Designing an antibody against an Enterococcus DUF2969 protein

The target is a DUF2969 family protein from Enterococcus. Its binding site combines a strand with available backbone, a hydrophobic patch and an acidic stretch of helix.

Target sequence: MAKKNKDIQVQIQDAQKQVNGKTIEVIQLVIGKKIIGELIPDGKNFQIFVDGNSLGAAKSLDDGIEAVIRNWNLHD

Starting antibody Fv: VH: QVQLVQSGAEVKKPGASVKVSCKAFGYNWTKKAYHWVRQAPGQGLEWVGWILHIGSVLRYAQKFQGRVTMTRDTSISTAYMELSRLRSDDTAVYYCARSSGDPRTTYLDYWGQGTMVTVSS VL: DIQMTQSPSSVSASVGDRVTIACQASQSTYASFNWYQQRPGKAPQLLIYKRHNLASGVPSRFSGSGSGTDFTLTINSLQPEDFATYYCQQDSYYKTTFGGGTKLEIK

Computed backbone of the complex, before any changes:
């Protein structure tokens, strides 16, 4: 049985969503076909969303990615 | 001193797969990625994707989605790129390179020597 | 996705000349903008990173500038070793794009 963190690949992909009639760009983190989190660029910061819930903001894309993966590891 | 050393040249038939390795040497790889970039004879540079040295995060260029698989083995500091269902237009030199700088900044400061992959009948 | 238009595709120049190479991104980015030099038969080498920083060992006759969508690489006193192909590169949210290249040839 493979270890959760070492054997699971998280792929980054782009998506667009409609929010209040506006099209916004979303950066999605995906395991297999499941979106495990989303990052929305907001100036130089990134808003972090998991299952529709905000986890706050990250100062960088890398920090946002780490936050999503950490959340997934804790709640999976 | 950072160095990337790639596996040797490959000759393949259409429909086959190729797996190129890239062994990393040097210090401070914690937040670095291996990038794969290819160059067909007489052509420019084409980005294939990247994989983190530590962690299992990766991104493929859309053109290669479904045909490329990137892996790495941190215990031997080696990254791999496998390209399947090869075609003659996959003939190229395949480079690995390290991303450097601020974690969100991508510039490729160290490059492997390249691996020639020739796909011919 | 972001496209990089690099011009000219080739240029002939003499030793001592000033050469300027341009790249234009299809949209503005917040990511780094970089330049690479590739000599015939060799791997590319980082030349300029983050728009204007010289990589280690790069002579001061090389300079980079630009912002928004328009970027330039300038060689102020061309030397024989500068005859190579030059590539611009940008990264936006860890998605990398290279320009088509500029081949610099001796006149």
């Amino acid at each position: 049985m493979a270890k959760k963190n070492k054997d699971i690949q998280v792929q980054i992909q782009d998506a667009q969503k409609q929010v209040n009639g506006k099209t916004i760009e979303v950066i999605q983190l995906v395991i297999g076909k499941k979106i495990i989190g989303e990052l929305i660029p907001d100036g130089k910061n990134f808003q972090i969303f998991v299952d529709g819930n905000s986890l706050g903001a990250a100062k960088s894309l890398d920090d946002g990615i780490e936050a999503v993966i950490r959340n997934w590891n804790l709640h999976d | 001193q950072v160095q990337l050393v790639q596996s040797g040249a490959e000759v393949k038939k259409p429909g086959a797969s190729v797996k190129v390795s890239c062994k990393a040497f040097g210090y401070n790889w914690t937040k670095k990625a291996y990038h794969w970039v290819r160059q067909a004879p007489g052509q420019g540079l084409e980005w294939v994707g990247w994989i983190l040295h530590i962690g299992s995060v990766l991104r493929y260029a859309q053109k290669f989605q479904g045909r490329v698989t990137m892996t790495r083995d941190t215990s031997i500091s080696t990254a791999y790129m496998e390209l399947s269902r090869l075609r003659s237009d996959d003939t190229a030199v395949y480079y690995c390179a390290r991303s450097s700088g601020d974690p969100r900044t991508t510039y490729l400061d160290y490059w492997g020597q390249g691996t020639m992959v020739t796909v011919s009948s | 996705d972001i496209q990089m238009t690099q011009s000219p595709s080739s240029v002939s120049a003499s030793v001592g000349d000033r050469v300027t190479i341009a790249c234009q991104a299809s949209q503005s980015t917040y990511a780094s903008f970089n330049w690479y030099q590739q000599r015939p038969g060799k791997a590319p080498q980082l030349l300029i990173y983050k728009r204007h920083n010289l990589a280690s060992g790069v002579p001061s006759r090389f300079s980079g500038s630009g912002s928004g969508t328009d970027f330039t690489l300038t060689i102020n006193s061309l030397q024989p070793e500068d005859f190579a192909t030059y590539y611009c590169q940008q990264d936006s949210y860890y998605k990398t794009t290279f320009g088509g290249g500029t081949k610099l040839e001796i006149k």

Binder residues carry H: for the heavy chain or L: for the light chain, and target residues have no prefix. Numbering is sequential along each chain. All structures and binding outcomes here are computer predictions, not measurements.

At the start, CDR-H2 pairs with the target's backbone at Val10 and Ile12, while CDR-L3 covers Phe46 and Leu61. Each variant is made from and compared with the parent, the best design so far.

What happens with H:L58H and L:Y93V? H:Leu58 lies against Gln9 and Gln11 and pairs its backbone with Val10 and Ile12, while L:Tyr93 covers Ile27, Pro41, Phe46 and Leu61.

Result: A large predicted loss, with no reliable pose. A more polar residue in CDR-H2 or reduced hydrophobic cover from CDR-L3 could be responsible.

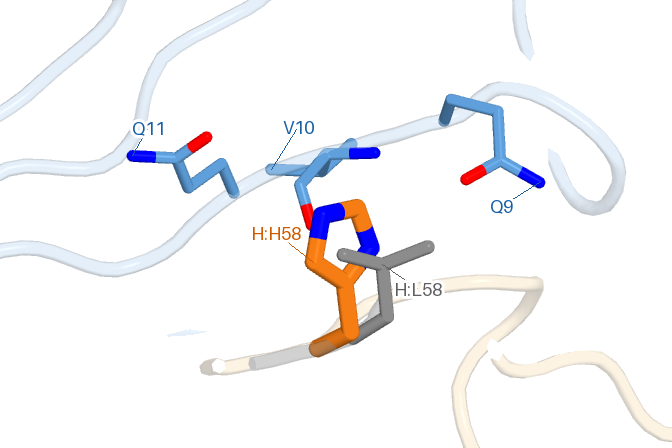
H:L58H is shown with the old side chain gray, the new one orange, and target residues Gln9, Val10 and Gln11 blue. Dashes in these pictures mark polar contacts in a single prediction; only those that persist from model to model count as bonds in the text.

What does H:I51H do to a CDR-H2 isoleucine that only grazes Gln9?

Result: The predicted loss is large, and the complex becomes uncertain. Contacts do not explain this; the isoleucine may support the loop from within.

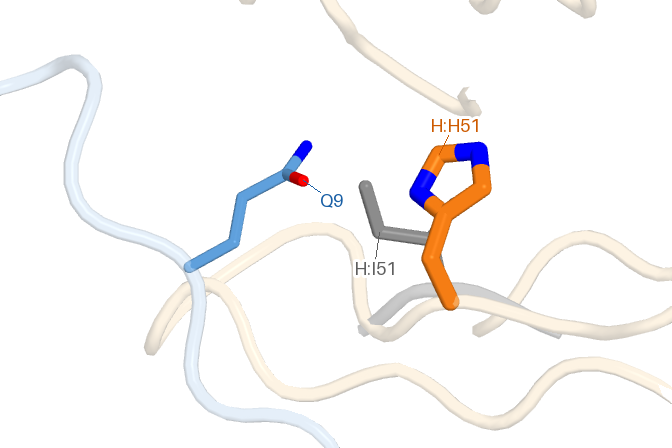
H:I51H is shown near Gln9.

How do H:L58D and L:Y93M fare, replacing the leucine beside Gln9 and Gln11 and the tyrosine over Pro41 and Phe46?

Result: They bring a large predicted loss and no dependable placement. Aspartate generally suits strands poorly and methionine lacks a ring, so either could contribute.

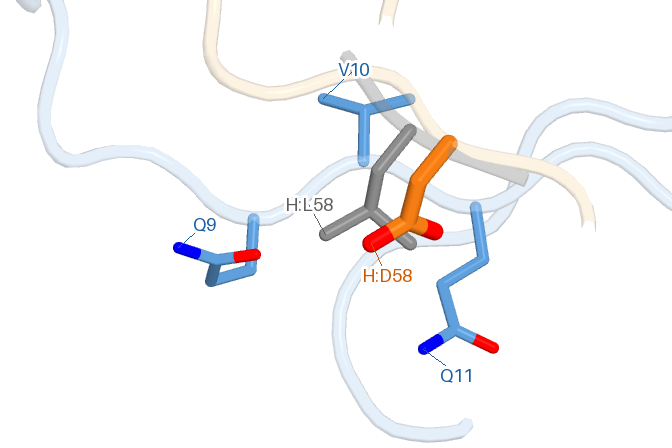
H:L58D is shown beside Gln9, Val10 and Gln11.

What about H:L58V with H:R104I? The leucine lines the target strand, while H:Arg104 in CDR-H3 has no consistent partner.

Result: A predicted gain, making this the parent. H:Val58 keeps the leucine's contacts, and H:Ile104 meets Lys44. H:Ile54 picks up Glu66 and H:Pro103 picks up Ser60, while L:Tyr93 leaves Leu61. Valine's preference for strands and the added CDR-H3 packing are both plausible causes.

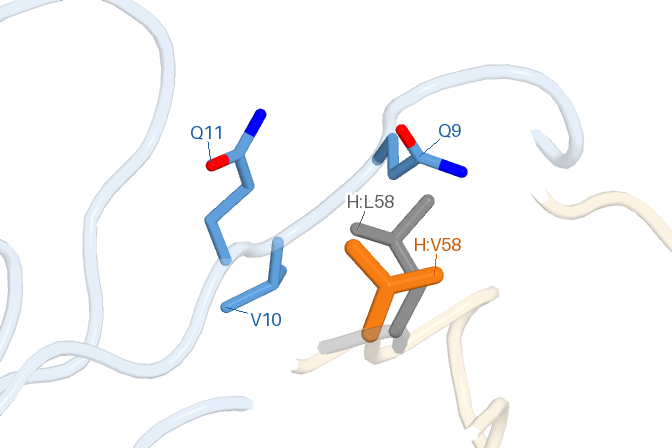
H:L58V is shown beside Gln9, Val10 and Gln11.

What follows from H:W50Y and H:V57Y in CDR-H2? Both original residues rest on Ile12, and H:Val57 also touches Ile65.

Result: A large loss is predicted, without a trustworthy pose. Tyrosine may crowd the valine's space or cover less than the tryptophan does.

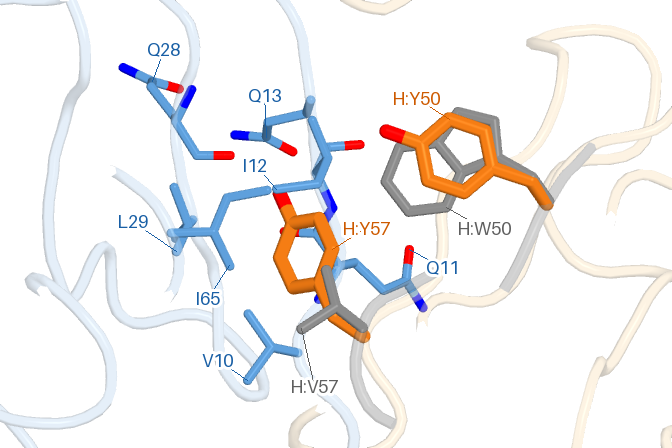
H:V57Y and H:W50Y are laid onto the parent's pose near Val10, Ile12 and Ile65.

How do H:I54E and H:V57T compare? H:Ile54 contacts Ile65 and Glu66 on the helix, and H:Val57 sits between Ile12 and Ile65.

Result: This is a predicted loss, with uncertain placement. Glutamate may repel Glu66, and threonine may put a hydroxyl among hydrophobic neighbors.

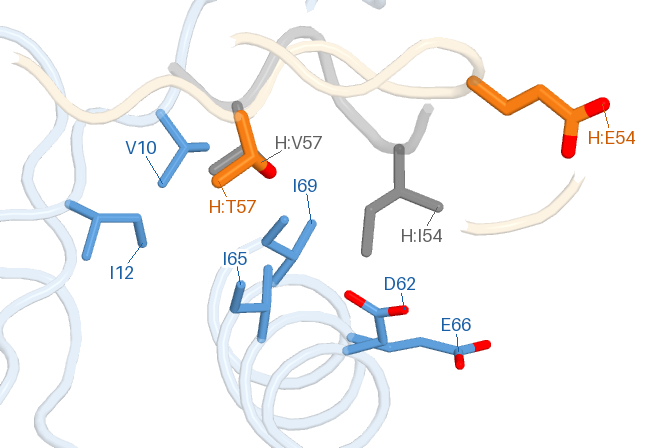
H:V57T and H:I54E are shown with Ile12, Ile65 and Glu66.

What of H:I54K with L:Y93I? The isoleucine leans on Ile65 and Glu66, the tyrosine on Pro41 and Phe46.

Result: The pair gives a large predicted loss and no settled complex. Any attraction between lysine and the acidic helix seems insufficient to offset disturbed packing at either position.

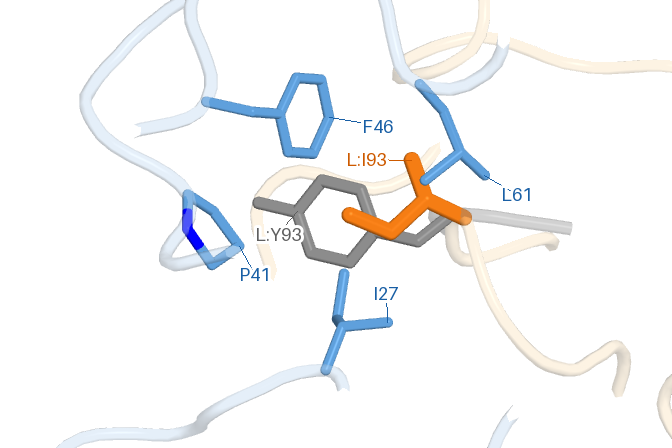
L:Y93I is shown with Ile27, Pro41, Phe46 and Leu61.

What if H:V58L, beside Gln9 and Gln11, accompanies L:K95T, which replaces a CDR-L3 lysine salt-bridged to Asp14?

Result: A large predicted loss, with no reliable pose. The starting design accommodates leucine, so suspicion falls on removing the lysine, though that mutation is not tested alone.

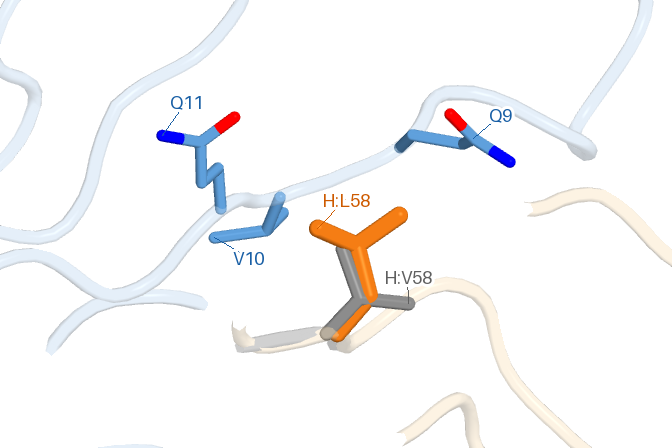
H:V58L is shown beside Gln9, Val10 and Gln11.

What do H:V57W and L:Y94F do? H:Val57 contacts Ile12 and Ile65, while L:Tyr94 in CDR-L3 touches Leu61 and hydrogen-bonds to Asp62.

Result: The predicted loss is large and the pose unresolved. Tryptophan is probably too bulky, and phenylalanine lacks the hydrogen-bonding hydroxyl.

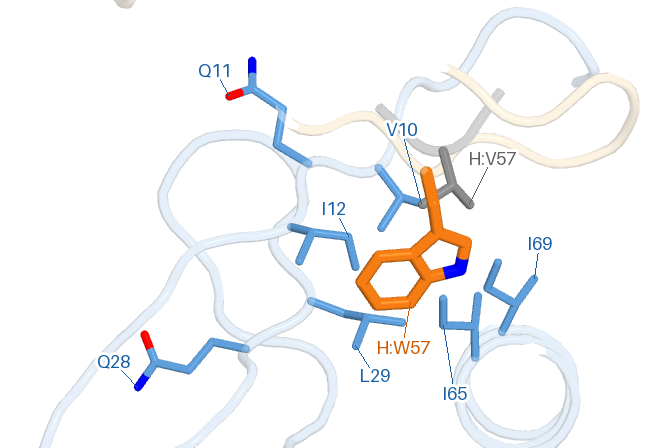
H:V57W is laid onto the parent's pose near Val10, Ile12 and Ile65.

How does H:S56Y fare? In CDR-H2, H:Ser56 touches Gln9 and pairs its backbone with Val10.

Result: The prediction is essentially unchanged. Tyrosine keeps the backbone bond but gives up Gln9, and H:Val57 gains Val10. Backbone pairing here seems to tolerate a larger side chain.

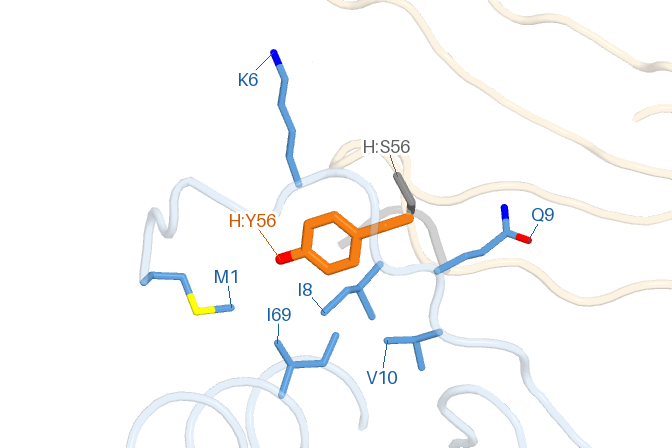
H:S56Y is shown with Lys6, Ile8, Gln9 and Val10.

What comes of H:H53R and H:V57F? H:His53 in CDR-H2 only brushes Asp62 and Glu66, while H:Val57 nestles against Ile12 and Ile65.

Result: A large predicted loss leaves no credible pose. Arginine's charge should suit the helix, so crowding by another aromatic at H:57 is the likelier, though unproven, cause.

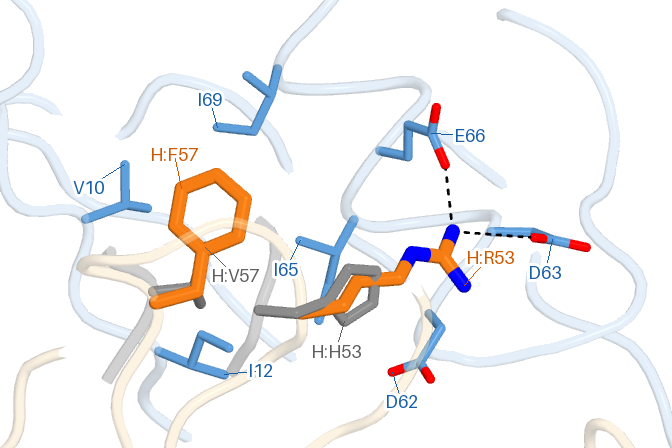
H:V57F and H:H53R are shown with Ile12, Asp62, Ile65 and Glu66.

What about H:I54Y with L:K95H, replacing the isoleucine on Ile65 and Glu66 and the lysine paired with Asp14?

Result: Placement becomes unreliable, with a large predicted loss. Tyrosine may fit the helix poorly, and histidine, being mostly neutral, may not substitute for lysine near acidic residues.

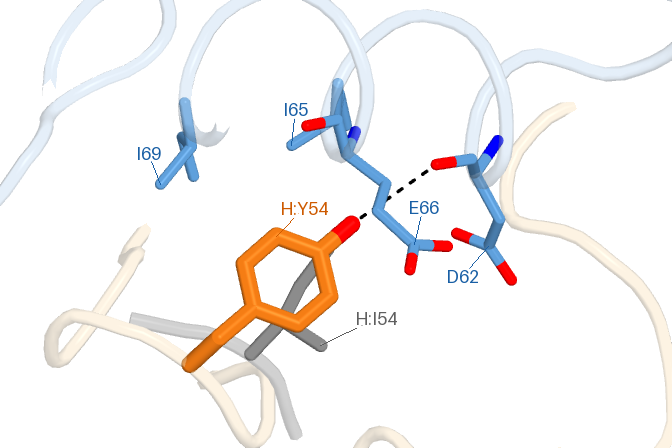
H:I54Y is shown with Asp62, Ile65, Glu66 and Ile69.

What happens with H:G55L and H:S56N? H:Gly55 skims Ile8, Gln9 and Val10, and H:Ser56 touches Gln9 and bonds to Val10's backbone.

Result: A large predicted gain, and this variant becomes the parent. H:Leu55 rests against Glu66. H:Asn56 keeps the serine's contacts and adds hydrogen bonds to Gln9 and Asp7, including Asp7's backbone. H:Val57 gains Val10, while H:Ile54 leaves Glu66 and L:Lys95 loses its bridge to Asp14. The new packing and hydrogen bonds probably outweigh those losses, but neither mutation can be credited alone.

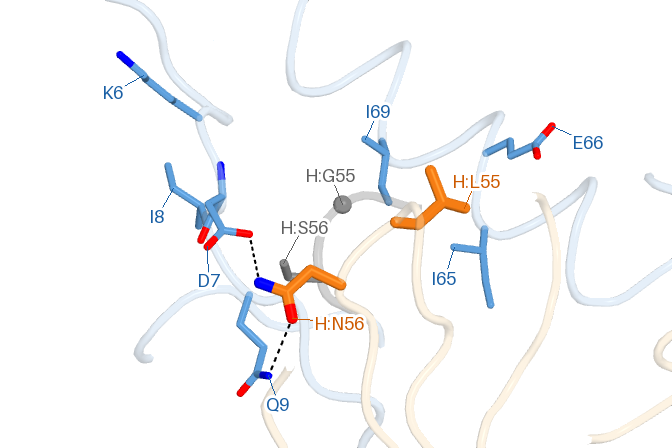
H:S56N and H:G55L are shown with Asp7, Gln9 and Glu66.

How do H:L52T and L:Y94T compare? H:Leu52 in CDR-H2 hardly reaches Asp62, and L:Tyr94 has no persistent contact in this parent.

Result: A loss is predicted. H:Thr52 makes no lasting contact, yet L:Thr94 meets Ile12, Ile27 and Leu61, and L:Lys95 regains Asp14. The contacts do not explain the loss; the larger original residues may help shape their loops.

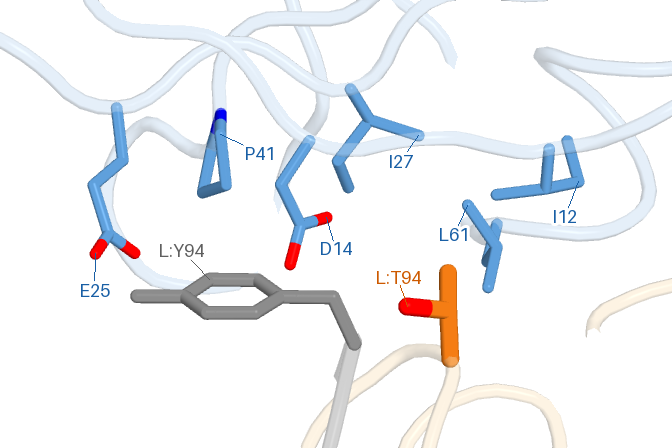
L:Y94T is shown with Ile12, Ile27 and Leu61.

What does H:V58P do, where valine touches Gln9 and Gln11 and pairs its backbone with Val10 and Ile12?

Result: It causes a large predicted loss, with no dependable pose. Proline has no backbone NH to donate and likely breaks the strand pairing.

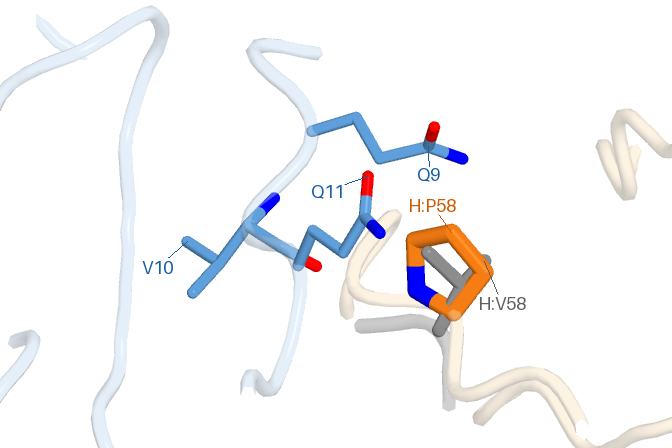
H:V58P is laid onto the parent's pose beside Gln9, Val10 and Gln11.

What about H:V57K, at the valine now surrounded by Val10, Ile12 and Ile65?

Result: The predicted loss is large, and no convincing complex emerges. Burying a long, charged side chain in this hydrophobic space is probably costly.

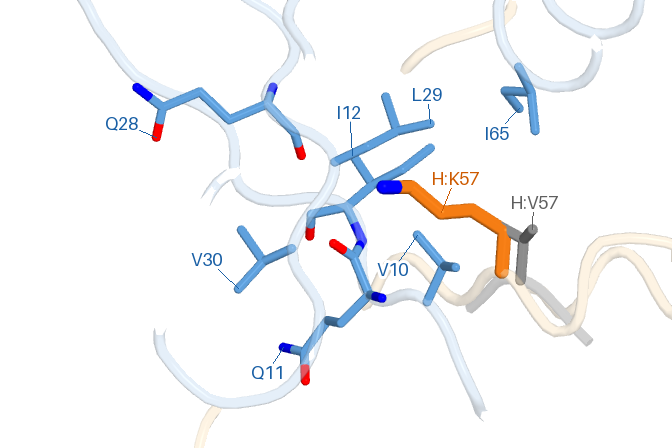
H:V57K is laid onto the parent's pose near Val10, Ile12 and Ile65.

What follows from H:P103L and L:Y30S? H:Pro103 in CDR-H3 contacts Ser60 and Asp62, and L:Tyr30 in CDR-L1 lies against Lys44.

Result: Predicted binding stays about level, so the parent is kept. H:Leu103 touches Leu61 and Asp62, while L:Ser30 has no stable partner. The effects may be small or may cancel.

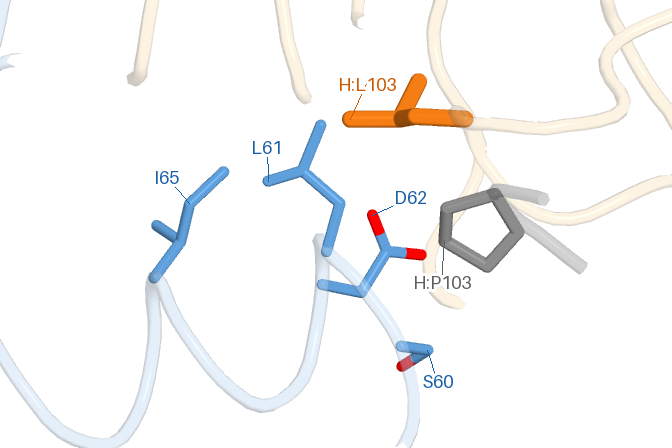
H:P103L is shown with Ser60, Leu61, Asp62 and Ile65.

How does L:T96L fare, replacing a CDR-L3 threonine with no regular target contact?

Result: A predicted gain, and the mutation is kept. The leucine has no regular contact either, although H:Ile104 gains Asp62. The effect is presumably indirect, perhaps through loop support or packing between the antibody chains.

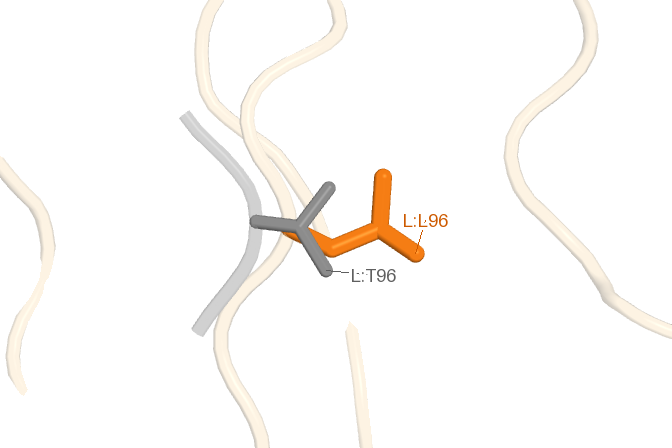
L:T96L is shown with no target residue close enough to draw.

The best design overall carries H:G55L, H:S56N, H:L58V, H:R104I and L:T96L. It shows a large predicted gain over the start, with a confidently modelled interface.

Final sequence: VH: QVQLVQSGAEVKKPGASVKVSCKAFGYNWTKKAYHWVRQAPGQGLEWVGWILHILNVVRYAQKFQGRVTMTRDTSISTAYMELSRLRSDDTAVYYCARSSGDPITTYLDYWGQGTMVTVSS VL: DIQMTQSPSSVSASVGDRVTIACQASQSTYASFNWYQQRPGKAPQLLIYKRHNLASGVPSRFSGSGSGTDFTLTINSLQPEDFATYYCQQDSYYKLTFGGGTKLEIK

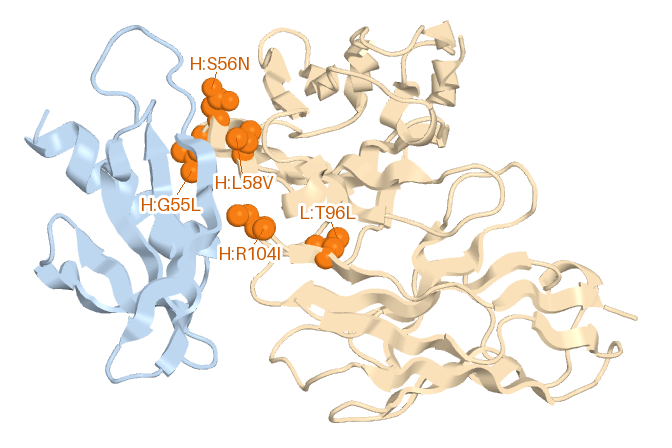
The final complex shows the target in pale blue, the binder in pale orange and the mutated side chains as orange spheres.

What does this target want from a binder? The predictions favor a CDR-H2 that pairs with the backbone of Val10 and Ile12. They favor strand-friendly valine at H:58, compact hydrophobic valine at H:57, and leucine at H:55 together with asparagine at H:56, reaching Glu66, Asp7 and Gln9.

Around this core, the best model covers Ile12, Pro41, Phe46 and Leu61 with H:Trp50, H:Ile104, L:Tyr93 and L:Tyr94. Positive side chains meet acidic ones: H:Arg59 with Asp14, H:Arg72 with Asp7, and L:Lys95 now with Glu25. Hydrophobic H:Ile51 and L:Leu96 are favored despite little or no direct contact.

The predictions argue most directly against proline at H:58, lysine at H:57 and histidine at H:51. Aromatics at H:57 and replacements of H:Ile54, L:Tyr93, L:Tyr94 or L:Lys95 also accompany predicted losses, though that evidence comes only from paired mutations.